The target is a bacterial chemotaxis phosphatase CheX-like domain-containing protein.

Target sequence: MRHSVQEQLCSTFSEVVEKLTFMFGEVVPKDEARAPGRLFTQASMSFTGDLAGTLSVAVPSDTTAEIAANILGIEPEDIESEAMMNDALAEMLNVVCGHVIMAMVGADADFQLQTPVTDYVSEQQYDHMMASDDYATLLLDENPVFLGLILES

Starting nanobody, numbered sequentially along the chain: QLQLVETGGGLVKPGGSLRLSCVVSGFLVTVVNMAWVRQAPGKELEWVSDIRPLYGEIYYADSVKGRFTISTDNAKNTLYLQMSSLKPEDTAVYYCARLRRNDRHSVKYWGQGTQVTVSS

A model of the two together, with the target as the first chain:
Amino acid sequence: MRHSVQEQLCSTFSEVVEKLTFMFGEVVPKDEARAPGRLFTQASMSFTGDLAGTLSVAVPSDTTAEIAANILGIEPEDIESEAMMNDALAEMLNVVCGHVIMAMVGADADFQLQTPVTDYVSEQQYDHMMASDDYATLLLDENPVFLGLILES
Amino acid sequence: QLQLVETGGGLVKPGGSLRLSCVVSGFLVTVVNMAWVRQAPGKELEWVSDIRPLYGEIYYADSVKGRFTISTDNAKNTLYLQMSSLKPEDTAVYYCARLRRNDRHSVKYWGQGTQVTVSS
């Protein structure tokens, strides 16, 4: 991932997430986001148009309830299901994706977003995210987060 | 908000060199197709060069190949055209342009242009 692309991605993600969840992001080196054995939930989606590619975010699964509650404006204990948590994470990614595209190609960008999908992160995917330059690492209120962007040529 | 600002034009003798710059705001030069297009006095637009960063591709017109080099500086969000071995035929207004993604000859945004004059 190119330096200017990664900078814009992380800046936009942090701005959007702060507004939606009141959680504060800090970009960190991979070593500072290391969380072996921790279960992560990933949301990912593709987009087409003036820019095309795939955006993904992986957060600790035990943090998804807090994220979802903040997005929905409710207490974590009022979350009724795992599906409700995953839908909130997917909605967050959808908003982030639109802002990322506009930040990269202009506020008048023409694009279409595909519906996000969620899944647990396997050990292989975790190792890939730690090793790949396609993924940035952040701390979101001290929780490690992986943020991935792959642009189509 | 969105701007493409060309600088670096001027008067230069044949055989000389010049570097044009296009400072961009409102989008990233590293994710869109960018071009230099020129218009000589009384002539039609001529496509000089383009760069397609996501494709890893660069194009040059035959008239400038080997003499001109297109590049970007990602930190400054700037497109360049390094011109060498300049000829009187290179005299033109040079425009920085952002292209539509899938059509090399379809311009989404134009700069205002910068004059290059090659004369003894």
């Amino acid at each position: 991932m190119r330096h200017s692309v990664q900078e814009q991605l992380c800046s936009t993600f942090s701005e959007v997430v702060e507004k939606l969840t009141f959680m504060f992001g800090e970009v960190v080196p991979k070593d500072e986001a290391r969380a072996p054995g921790r279960l992560f939930t990933q949301a990912s989606m593709s987009f087409t148009g003036d820019l095309a590619g795939t955006l993904s975010v992986a957060v600790p699964s035990d943090t998804t309830a807090e994220i979802a509650a903040n997005i929905l404006g409710i207490e974590p204990e009022d979350i009724e299901s795992e599906a409700m948590m995953n839908d909130a994470l997917a909605e967050m990614l959808n908003v982030v994706c639109g802002h990322v595209i506009m930040a990269m190609v202009g506020a008048d960008a023409d694009f279409q977003l595909q519906t996000p999908v969620t899944d647990y992160v396997s050990e292989q995917q975790y190792d890939h995210m730690m090793a790949s330059d396609d993924y940035a690492t952040l701390l979101l209120d001290e929780n490690p987060v992986f943020l991935g962007l792959i642009l189509e040529s | 908000q969105l701007q493409l600002v060309e600088t670096g034009g001027g008067l230069v003798k044949p055989g000389g060199s010049l570097r044009l710059s296009c400072v961009v705001s409102g989008f990233l030069v590293t994710v869109v197709n960018m071009a230099w297009v020129r218009q000589a006095p009384g002539k039609e637009l001529e496509w000089v060069s383009d760069i397609r960063p996501l494709y890893g591709e660069i194009y040059y017109a035959d008239s400038v190949k080997g003499r001109f080099t297109i590049s970007t500086d990602n930190a400054k969000n700037t497109l360049y055209l390094q011109m060498s071995s300049l000829k009187p035929e290179d005299t033109a207004v040079y425009y920085c342009a952002r292209l539509r993604r899938n059509d090399r000859h379809s311009v989404k945004y134009w700069g205002q242009g910068t004059q290059v004059t090659v004369s003894s």

All structures and effects described here are computed predictions, untested by experiment.

## Trial 1: T30A

In the binder's CDR1, the backbone of T30 hydrogen-bonds to target R2. Is the predicted effect of T30A on affinity positive, negative, or null?

Positive, and this variant becomes the current lead. A30 only grazes target S4 and V5, while binder R101 gains a hydrogen bond to the backbone of target S153. A small side chain without a hydroxyl may let the binder settle more comfortably.

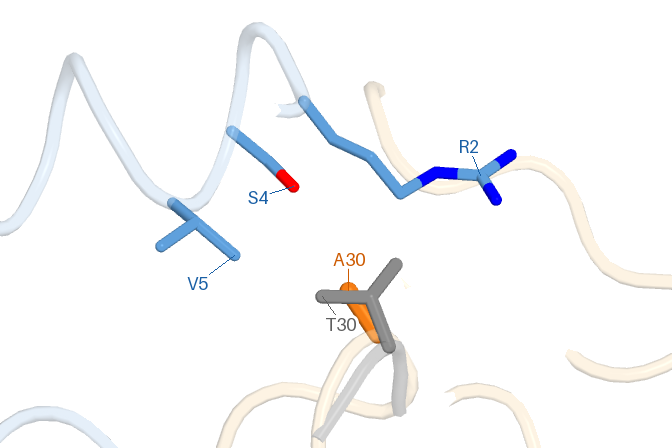
T30A beside target R2, S4 and V5, with the old side chain gray, the new one orange and target residues blue. Each close-up shows one of several predicted models, with close polar atoms joined by dashes; only those that persist from model to model count as bonds in the text.

## Trial 2: L54D

Binder L54, in CDR2, rests against target L151 and S153. In terms of predicted binding, is the L54D variant an improvement or a regression over the current lead?

A large regression. The binder can no longer be placed reliably on the target. Aspartate probably loses the hydrophobic contact with L151 and puts a charge where water has limited access.

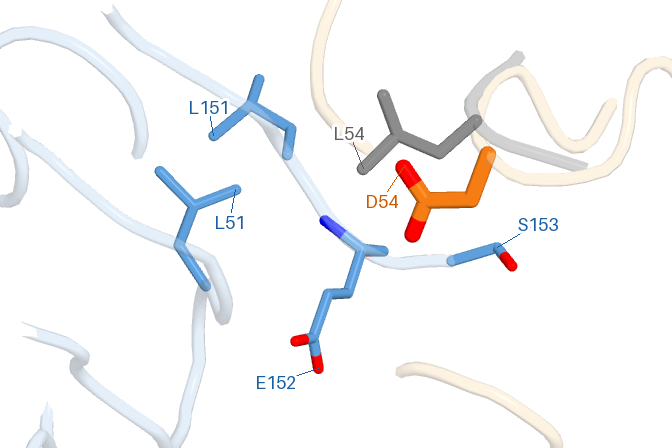
L54D laid onto the earlier design's pose, with target L51, L151, E152 and S153.

## Trial 3: L54Q

Glutamine is an uncharged replacement for the same leucine beside target L151 and S153. Is L54Q expected to improve binding, or is it a liability?

It's a liability, and the bound arrangement is again uncertain. The loss is smaller than with aspartate, which suggests that polarity is costly here and a negative charge more so.

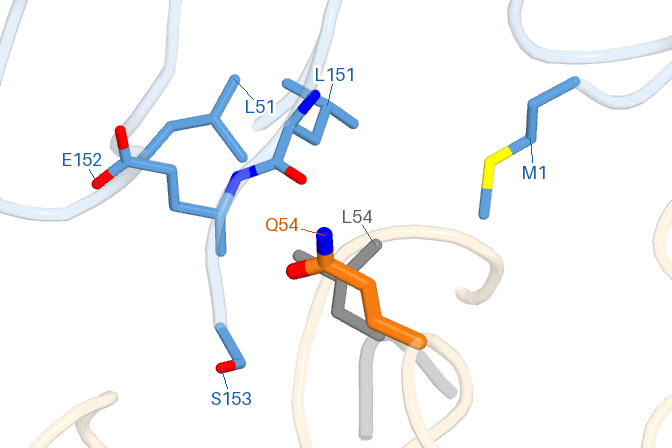
L54Q with target M1, L51, L151, E152 and S153.

## Trial 4: L28E

Binder L28, in CDR1, nestles against the target's helical residues V5, Q8 and M104, and shares a backbone-to-backbone hydrogen bond with M104. Is the modelled effect of L28E on affinity positive, negative, or null?

Strongly negative. No dependable complex emerges, likely because this largely nonpolar patch cannot compensate for burying a carboxylate.

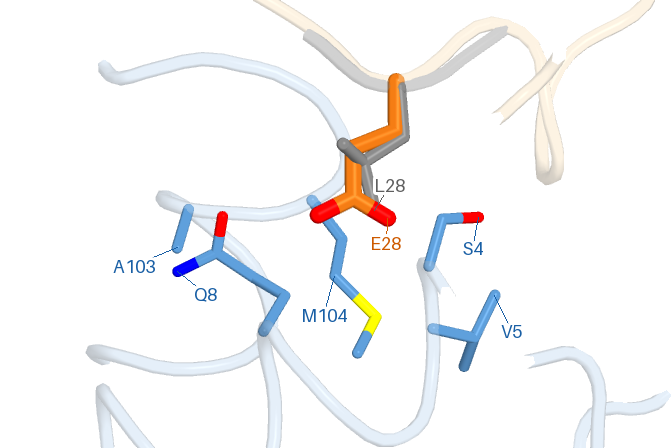
L28E laid onto the earlier design's pose, with target S4, V5, Q8, A103 and M104.

## Trial 5: A30V

Binder A30 lightly brushes target S4 and V5. For computed binding, is A30V an improvement or a regression over the current lead?

Neither; it performs on par, so alanine stays. V30 leans on target R2, the backbone of binder P53 hydrogen-bonds to R2, and binder Y55 meets target E152. However, binder L54 loses touch with target S153, and binder R101 loses its bond to target G49. These changes may cancel out.

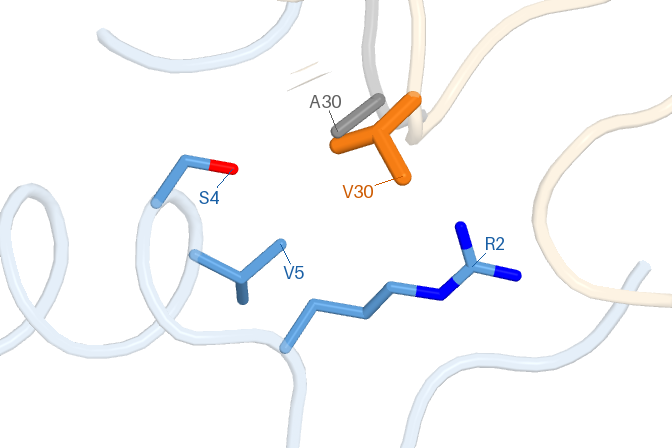
A30V with target R2, S4 and V5.

## Trial 6: F27D

The ring of binder F27, in CDR1, lies against target V105. Does F27D improve predicted binding, or is it a liability?

It's a severe liability, leaving the binder with no convincing placement. A short, charged side chain presumably cannot replace the ring's hydrophobic cover over the valine.

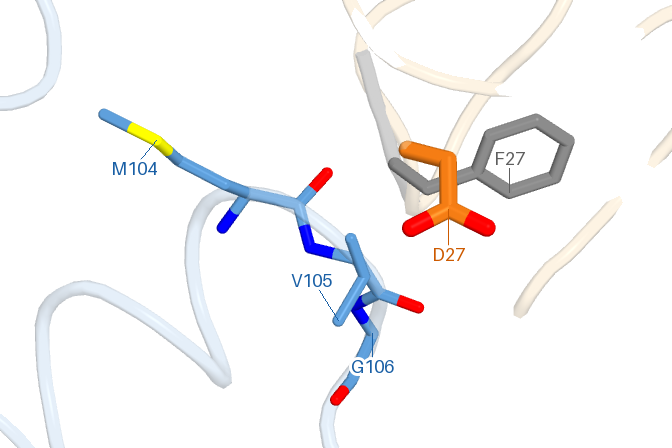
F27D laid onto the earlier design's pose, with target M104, V105 and G106.

## Trial 7: Y109H

Binder Y109, in CDR3, hydrogen-bonds to target D108. Is the computed effect of Y109H on affinity positive, negative, or null?

Null, and tyrosine is kept. Histidine scarcely reaches D108, so the original bond may contribute little, as is common when water competes for the same groups.

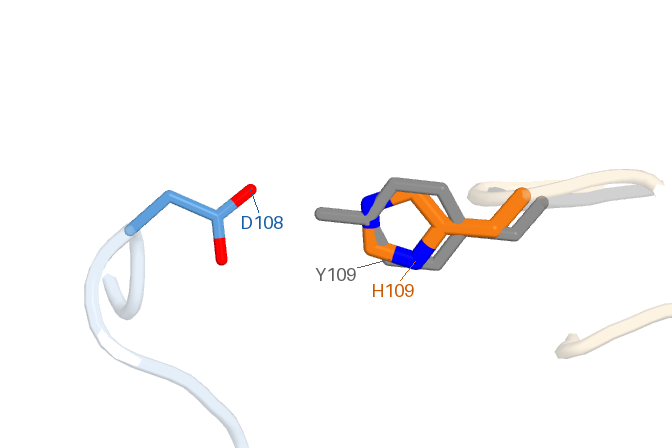
Y109H with target D108.

## Trial 8: L28T

Threonine now replaces binder L28, the leucine against target V5, Q8 and M104. Is L28T a predicted improvement or regression in binding over the current lead?

A regression. T28 keeps the backbone bond and the packing with M104 but loses V5 and Q8, and binder V32 parts from target V105. Leucine's longer nonpolar reach seems to matter even when the backbone bond holds.

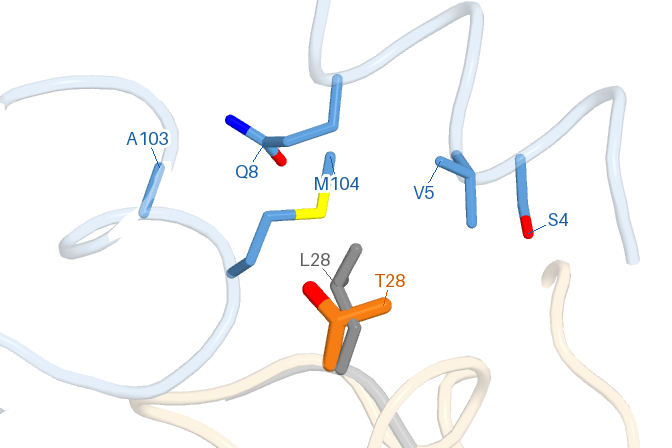
L28T with target S4, V5, Q8, A103 and M104.

## Trial 9: R101Y

Binder R101, in CDR3, hydrogen-bonds to the backbones of target G49 and S153 and lies along target D50. Is R101Y expected to improve binding, or is it a liability?

It's a major liability, and no trustworthy bound structure results. Tyrosine probably cannot match arginine's flexible reach to the backbone, and it offers no positive charge near D50.

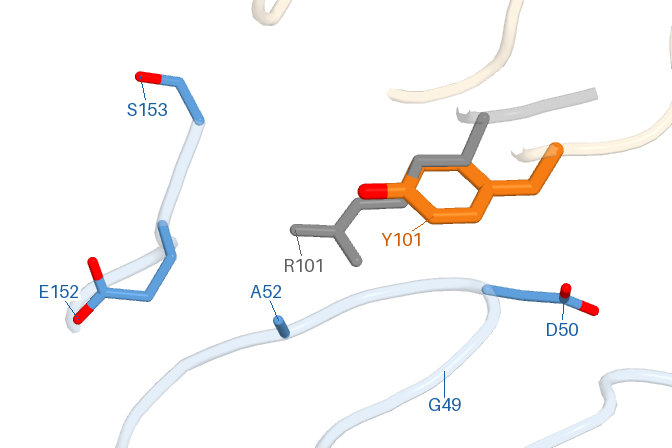
R101Y with target G49, D50, A52, E152 and S153.

## Trial 10: Y55N

Binder Y55, in CDR2, sits against S153, the last residue of the target chain. Is the predicted effect of Y55N on affinity positive, negative, or null?

Positive, so Y55N joins T30A in the current lead. N55 keeps the S153 contact, and the backbone of binder P53 regains a hydrogen bond to target R2. A compact amide may suit this polar chain end better than a bulky ring.

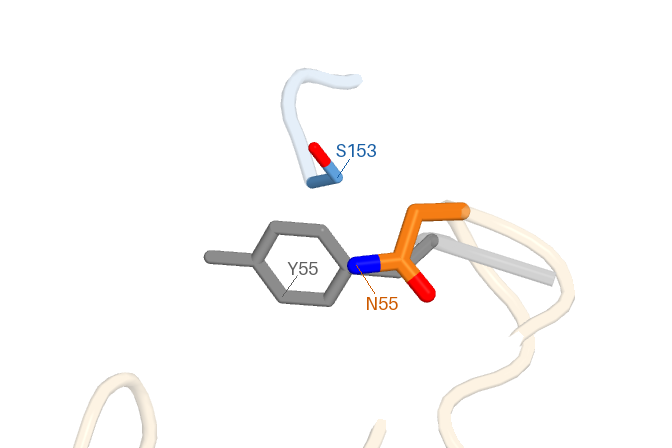
Y55N with target S153.

## Trial 11: L54Y

Binder L54 still contacts target L151 and S153. In terms of modelled binding, is L54Y an improvement or a regression over the current lead?

A large regression. Yet Y54 spreads across target L51, L151, E152 and S153, and binder L28 gains contact with target V5. The contacts do not explain the loss, though the larger ring or its hydroxyl may be hard to accommodate.

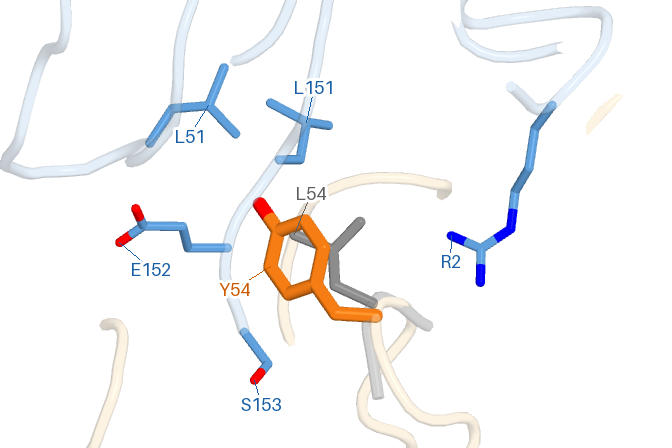
L54Y with target R2, L51, L151, E152 and S153.

## Trial 12: A30S

In the current lead, binder A30 makes only faint contact with target R2, S4 and V5. Does A30S improve computed binding, or is it a liability?

It's a liability, although serine hydrogen-bonds to target S4. That bond may not repay the cost of stripping water from the hydroxyl, which would also fit alanine's advantage over threonine.

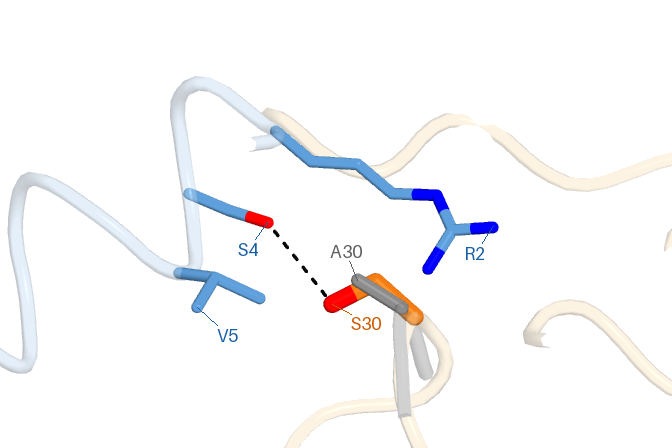
A30S with target R2, S4 and V5.

## Trial 13: R52N

Binder R52, in CDR2, has no consistent contact with the target. Is the expected effect of R52N on affinity positive, negative, or null?

Positive, and the mutation is added to the current lead. N52 just skims target S153, while binder R101 loses its bond to that residue's backbone. These contacts leave the gain unexplained.

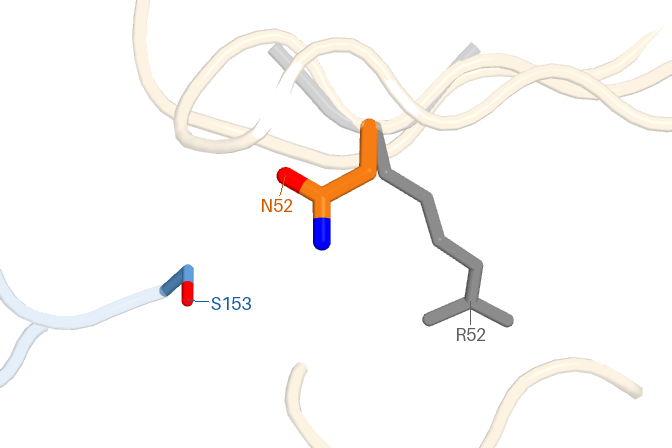
R52N with target S153.

## Trial 14: L28D

Binder L28 now presses against target Q8 and M104 and retains its backbone bond with M104. For predicted binding, is L28D an improvement or a regression over the current lead?

A steep regression, with the binder's position left in doubt. As with glutamate, the likely cause is a charge where the target offers mostly nonpolar surface.

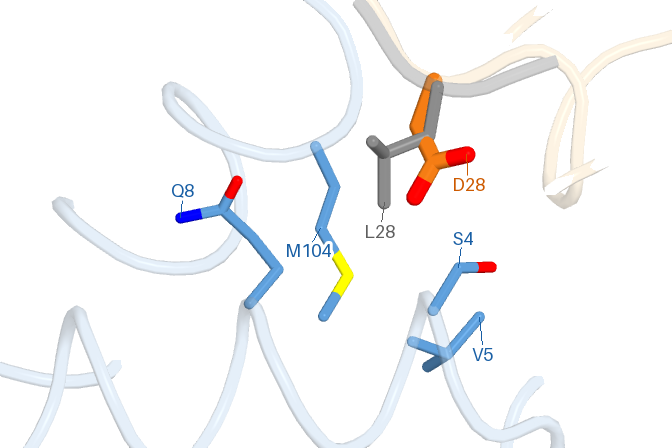
L28D laid onto the earlier design's pose, with target S4, V5, Q8 and M104.

## Trial 15: A30W

The backbone of binder A30 now hydrogen-bonds to target R2. Does A30W improve modelled binding, or is it a liability?

It's a serious liability. W30 lodges against target S4, and binder P53 loses its backbone bond to R2. Since valine is tolerated here, tryptophan is probably too bulky.

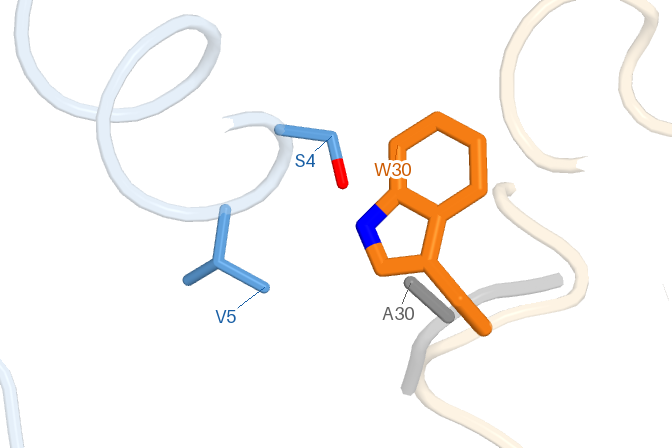
A30W with target S4 and V5.

## What the predictions favor

The best design carries T30A, R52N and Y55N. It is predicted to bind far better than the start, and its interface is modelled with confidence.

Final sequence: QLQLVETGGGLVKPGGSLRLSCVVSGFLVAVVNMAWVRQAPGKELEWVSDINPLNGEIYYADSVKGRFTISTDNAKNTLYLQMSSLKPEDTAVYYCARLRRNDRHSVKYWGQGTQVTVSS

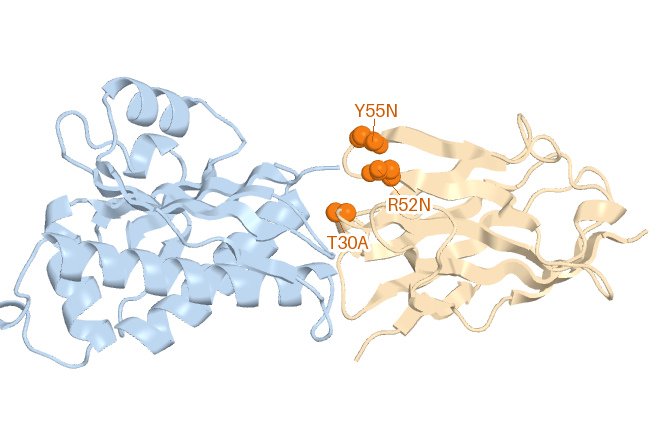
The whole final complex, with the target pale blue, the binder pale orange and the side chains that differ from the start as orange spheres.

The predictions favor a binder anchored by hydrophobic side chains: F27 on target V105, L28 on target Q8 and M104, and L54 on target L151 and S153. They also favor arginine at binder position 101, bonded to the backbone of target G49. Other modelled contacts are not probed by any mutation: binder V31 meets target L51, M104 and L151, binder R98 bonds to the backbone of target V105, and binder K108 forms a salt bridge with target D50.

Around these anchors, the binder fares best with small, nonpolar alanine or valine at 30 and with asparagine at 52 and 55, while 109 accepts tyrosine or histidine. The predictions argue against acidic residues at 27, 28 and 54, threonine at 28, glutamine at 54, a hydroxyl at 30, and large aromatic rings at 30, 54 and 101.